The binder covers a patch of β-strands and neighbouring loops and helices, where charged side chains lie among hydrophobic ones. The target is an aminopeptidase P family N-terminal domain-containing protein from Mammaliicoccus, possibly just one domain of it. The binder is an antibody Fv, with heavy (HC) and light (LC) variable domains numbered sequentially along each chain. All structures and binding effects here come from computer prediction, and none is measured.

Target: MILLNNRLKSVLCSNSLDYLLVTDFLNMYYLTGYQGRLGFCLISRLGKVYLCVPKHLKTQALRSDLNNYEYEVITYSTTAALFNDTNIISKGSILGFENNLPFYLFNLLKNISHIQLKNVSALMKGLRSIKSNDVIQ

Starting Fv: VH: QVQLVQSGAEVKKPGSSVKVSCKASGGSLGNYVLSWVRQAPGQGLEWMGSIDPFFGIANYAQKFQGRVTITADESTSTAYMELSSLRSEDTAVYYCARTKHYALAHWGQGTLVTVSS VL: DIQMTQSPSSVSASVGDRVTITCRASQGIVDSLNWYQQKPGKAPKLLIYAADALDSGVPSRFSGSGSGTDFTLTISSLQPEDFATYYCQQTLRGTTFGQGTKVEIK

Each mutant is compared with the parent sequence, meaning the best design up to that point.

## Mutant 1

HC G30N with LC D52G and T91E is expected to reduce affinity sharply. In the parent sequence, HC Gly30 grazes the target's N-terminus, LC Asp52 forms a salt bridge with target Lys58, and LC Thr91 hydrogen-bonds to target Lys48 and Glu72. The mutant cannot be placed reliably. Losing the salt bridge and putting an acid beside Glu72 are both plausible causes.

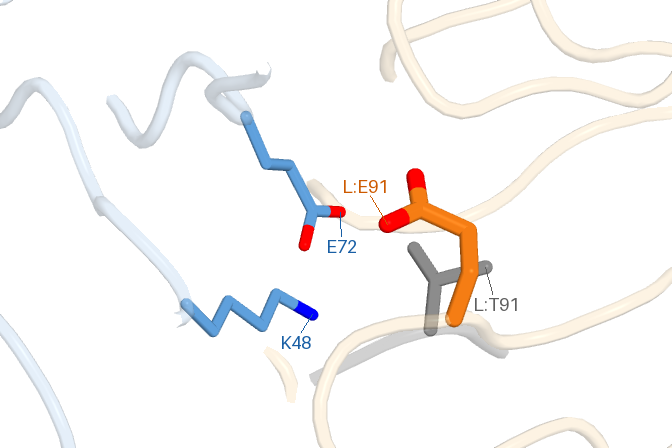
LC T91E near target Lys48 and Glu72, overlaid on the parent pose, with the old side chain gray, the new one orange and target residues blue. Only one of the repeated predictions is pictured each time, with dashes for its possible hydrogen bonds; some don't hold up in repeat predictions, and the text doesn't count them.

## Mutant 2

With HC Y102N and LC Q27L and D52S, the modelled interaction gets much weaker. HC Tyr102, in CDR-H3, normally rests against target Lys48, Glu70, Tyr71 and Glu72, and asparagine offers far less surface. Leucine cannot make LC Gln27's hydrogen bond to target Asn87, and serine lacks the charge to pair with target Lys58. No dependable pose emerges, and any of the three could be responsible.

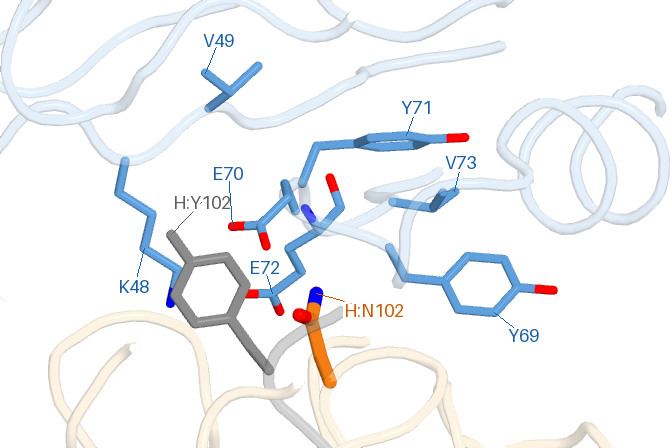
HC Y102N with target Lys48, Glu70, Tyr71 and Glu72.

## Mutant 3

Combining HC N31Q and Y102Q with LC R93W ranks far worse. HC Asn31 originally hydrogen-bonds to the backbone of target Met1, while LC Arg93 bonds to target Tyr19, Ser90 and the Asn87 backbone. Tryptophan is unlikely to reproduce that network, and HC 102 loses its ring too. The binding mode becomes uncertain.

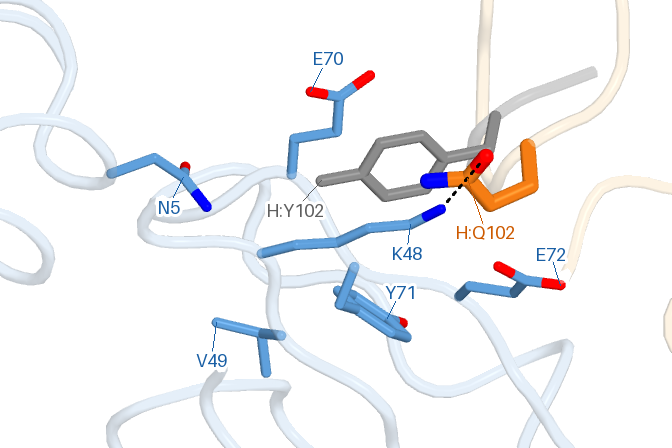
HC Y102Q beside target Lys48 and Glu70 through Glu72.

## Mutant 4

HC Y102F alone is expected to be a much weaker binder. Phenylalanine keeps the same four target neighbours and the backbone hydrogen bond to target Glu70. Two bonds disappear elsewhere: HC Asn31 to target Met1, and LC Arg93 to target Tyr19. The local contacts do not explain why removing one hydroxyl costs so much.

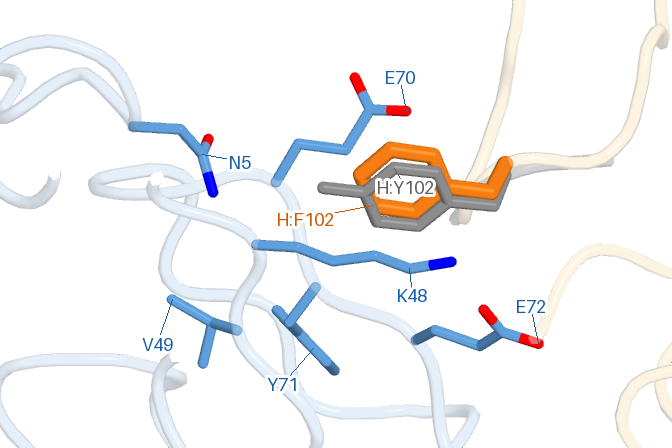
HC Y102F among target Lys48, Glu70, Tyr71 and Glu72.

## Mutant 5

HC N31S plus LC S32Q is expected to reduce affinity greatly. Serine shortens the HC side chain that reaches target Met1, while glutamine lengthens the LC one that hydrogen-bonds to target Glu72. Hydrogen bonds depend on distance, so staying polar may not be enough, though there is no trustworthy pose to check.

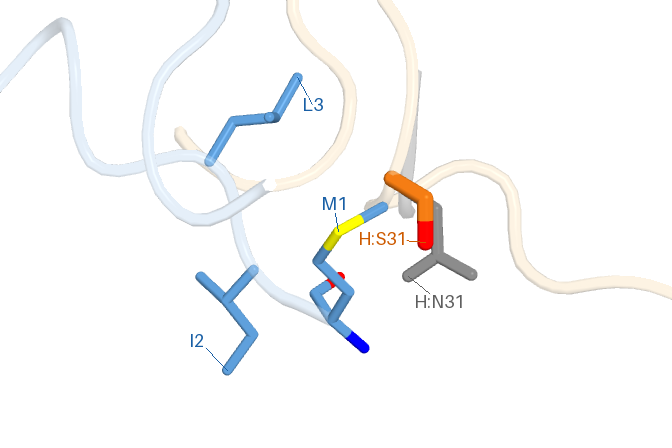
HC N31S overlaid on the parent pose, near target Met1, Ile2 and Leu3.

## Mutant 6

The mutant with HC D52G and Y102I and LC A50I ranks far worse. Glycine removes the side chain that hydrogen-bonds to target Asn6, and isoleucine replaces the flat HC 102 ring with a branched shape. LC Ala50 bonds to target Lys58 through its backbone, so extra bulk there might crowd the interface. Without a reliable complex, these effects remain guesses.

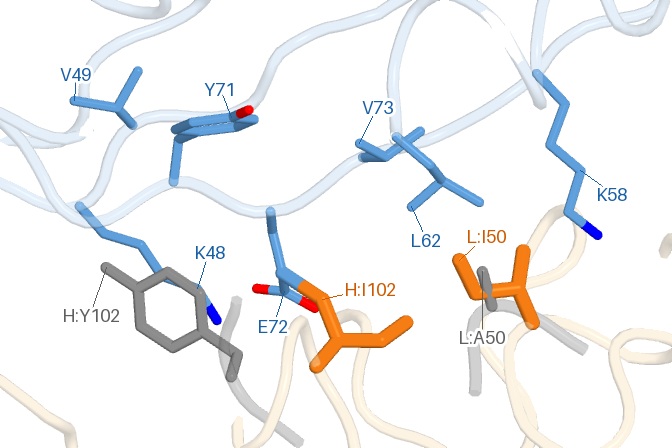
HC Y102I and LC A50I with target Lys48, Lys58, Leu62, Tyr71 and Glu72.

## Mutant 7

For HC H101Y with LC D52Y, the modelled interaction gets far weaker. HC His101 lies against target Tyr71 and hydrogen-bonds to its backbone, a geometry that the longer tyrosine may not match. The LC substitution removes a charged partner of target Lys58. The mutant's placement is unresolved.

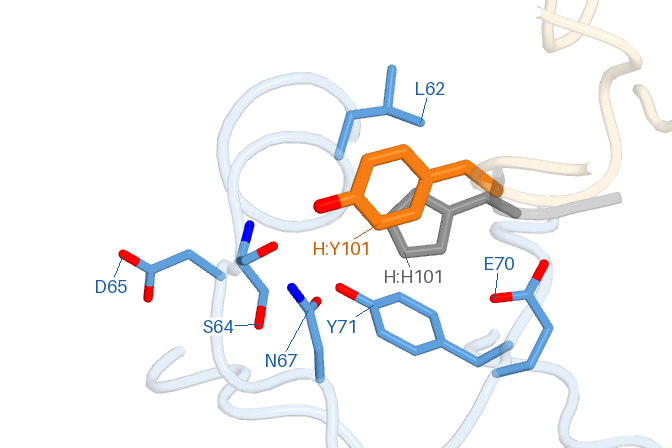
HC H101Y superimposed on the parent pose, near target Leu62, Asp65, Glu70 and Tyr71.

## Mutant 8

HC T99K with Y102R is expected to be a far weaker binder. Both parent residues hydrogen-bond to target Glu70, HC Tyr102 through its backbone. Positive charge looks attractive near a glutamate, but these long side chains may not fit, and the arginine could be repelled by target Lys48. No convincing pose results.

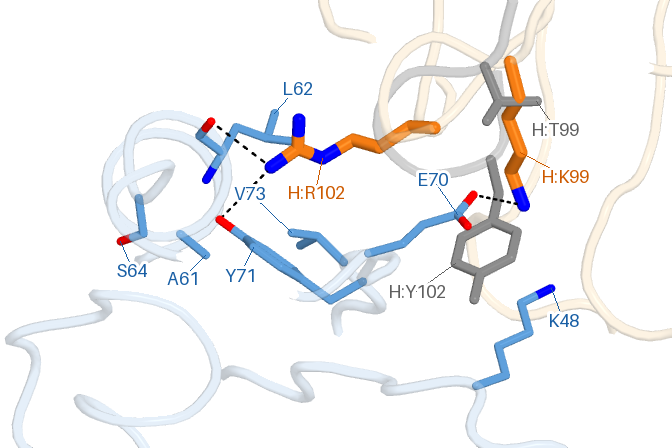
HC Y102R and T99K around target Lys48, Glu70 and Tyr71.

## Mutant 9

HC F55M with LC V30L and S32W ranks much worse. In the parent sequence, HC Phe55 touches target Leu4, and LC Val30 nestles against target Ile74, Leu82 and Thr86. The new contacts cannot be established. Tryptophan in place of the small serine bonded to target Glu72 is the most drastic substitution, but it is not tested alone.

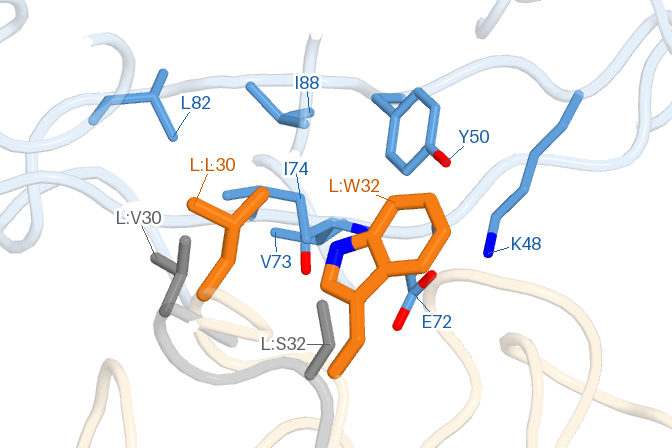
LC S32W and V30L overlaid on the parent pose, with target Tyr50, Glu72, Ile74 and Leu82.

## Mutant 10

LC T91D by itself is expected to reduce affinity severely. The threonine hydroxyl that can donate a hydrogen bond to target Glu72 becomes a carboxylate, and the Fv no longer docks convincingly. Repulsion between the acids is a likely reason, which also fits T91E in mutant 1.

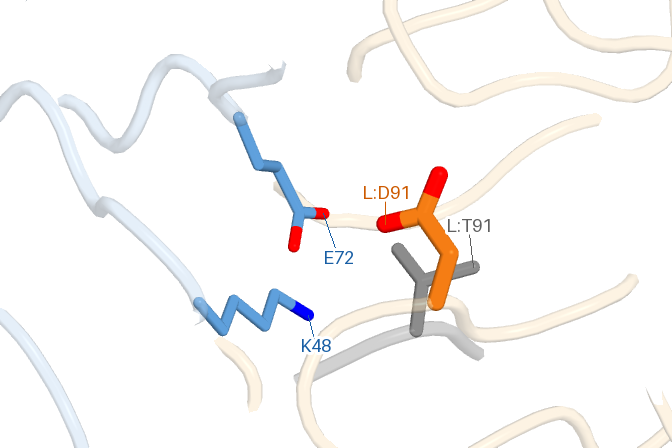
LC T91D laid onto the parent pose beside target Lys48 and Glu72.

## Mutant 11

With LC L92P, the modelled interaction gets much weaker. LC Leu92 contacts target Ile88 and hydrogen-bonds through its backbone to target Tyr50. Proline restricts the backbone and may distort CDR-L3, whose adjacent residues also engage the target, although the resulting pose is too uncertain to confirm this.

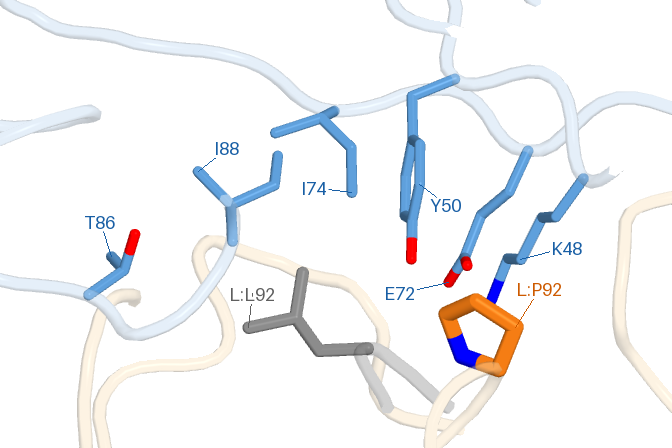
LC L92P overlaid on the parent pose, near target Tyr50 and Ile88.

## Mutant 12

HC T99S is expected to enhance affinity, and it becomes the parent sequence. Threonine's hydrogen bond to target Glu70 gives way to only a glancing contact, so the contacts do not account for the gain. Dropping a methyl group may ease the fit of CDR-H3.

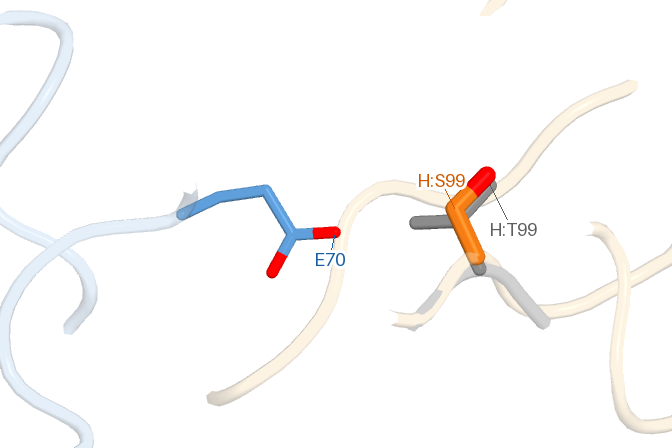
HC T99S next to target Glu70.

## Mutant 13

Adding HC V33T and LC V30I ranks better, and both are carried forward. HC Val33 only brushes target Leu3, whereas threonine, similar in shape, adds a hydrogen bond to target Glu70. LC Ile30 keeps the contacts with target Ile74 and Thr86 and reaches target Ile88, which LC Leu92 stops touching. New hydrogen bonds also join the LC Gly28 backbone to target Asn87, and LC Arg93 to the target Ile88 backbone. Either substitution could supply the gain.

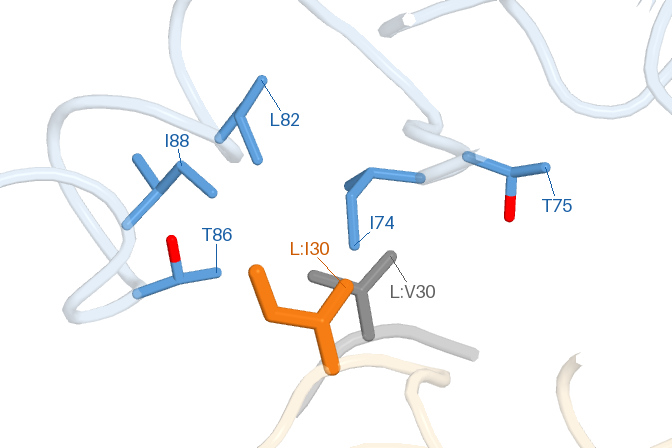
LC V30I with target Ile74, Leu82, Thr86 and Ile88.

## Mutant 14

HC K100R and Y102W with LC D55Q is expected to be a stronger binder, and all three are kept. HC Lys100 scarcely meets target Glu70, but arginine forms a salt bridge with target Asp65. HC Trp102 preserves tyrosine's contacts with a larger ring, suggesting that the hydroxyl itself is dispensable in this combination. LC 55 has no persistent target contact before or after. HC Asn31 also gains hydrogen bonds to the backbone of target Asn68 and Glu70. The credit cannot be divided among the substitutions.

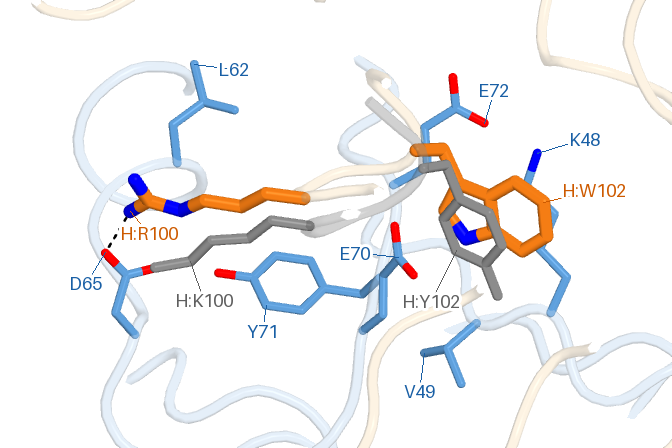
HC Y102W and K100R with target Lys48, Asp65, Glu70, Tyr71 and Glu72.

## The resulting design

Mutant 14 is the best overall, ranking far better than the start with a confidently predicted interface.

Final Fv: VH: QVQLVQSGAEVKKPGSSVKVSCKASGGSLGNYTLSWVRQAPGQGLEWMGSIDPFFGIANYAQKFQGRVTITADESTSTAYMELSSLRSEDTAVYYCARSRHWALAHWGQGTLVTVSS VL: DIQMTQSPSSVSASVGDRVTITCRASQGIIDSLNWYQQKPGKAPKLLIYAADALQSGVPSRFSGSGSGTDFTLTISSLQPEDFATYYCQQTLRGTTFGQGTKVEIK

Some unchanged residues end up with different partners. HC Phe54 and Phe55 now sit among target residues including Leu8, Leu12, Leu31, Ile43 and Val49, and HC Ser99 hydrogen-bonds to target Glu70.

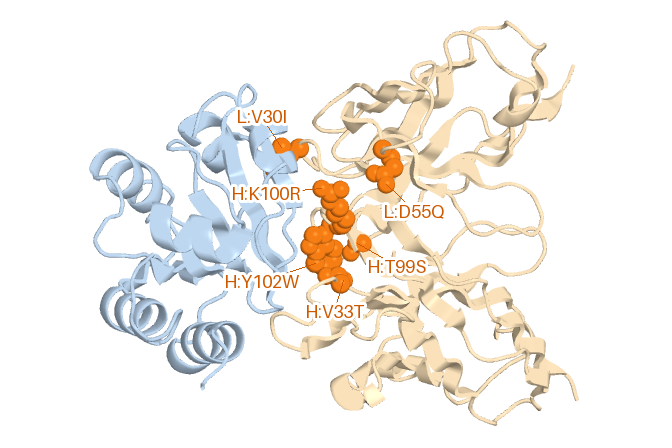
The final complex, with the target pale blue, the binder pale orange and side chains that differ from the start as orange spheres.

## What the target wants

The predictions favor small hydroxyl side chains facing the target's glutamates: HC Thr33 and Ser99 at Glu70, and LC Ser32 and Thr91 at Glu72. Between them, the preferred designs have tyrosine or tryptophan at HC 102, next to HC His101. Around this centre, the best model pairs HC Arg100 with target Asp65, and LC Asp31 and Asp52 with target Lys58. LC Ile30 and the CDR-H2 phenylalanines cover hydrophobic patches, while LC Gln27 and Arg93 hydrogen-bond to the target's Asn87 loop.

The clearest things to avoid, each tested alone, are aspartate at LC 91, proline at LC 92 and phenylalanine at HC 102. Non-aromatic residues at HC 102, larger ones at LC 32 and loss of the acid at LC 52 also look unfavorable, but that evidence comes only from combined substitutions.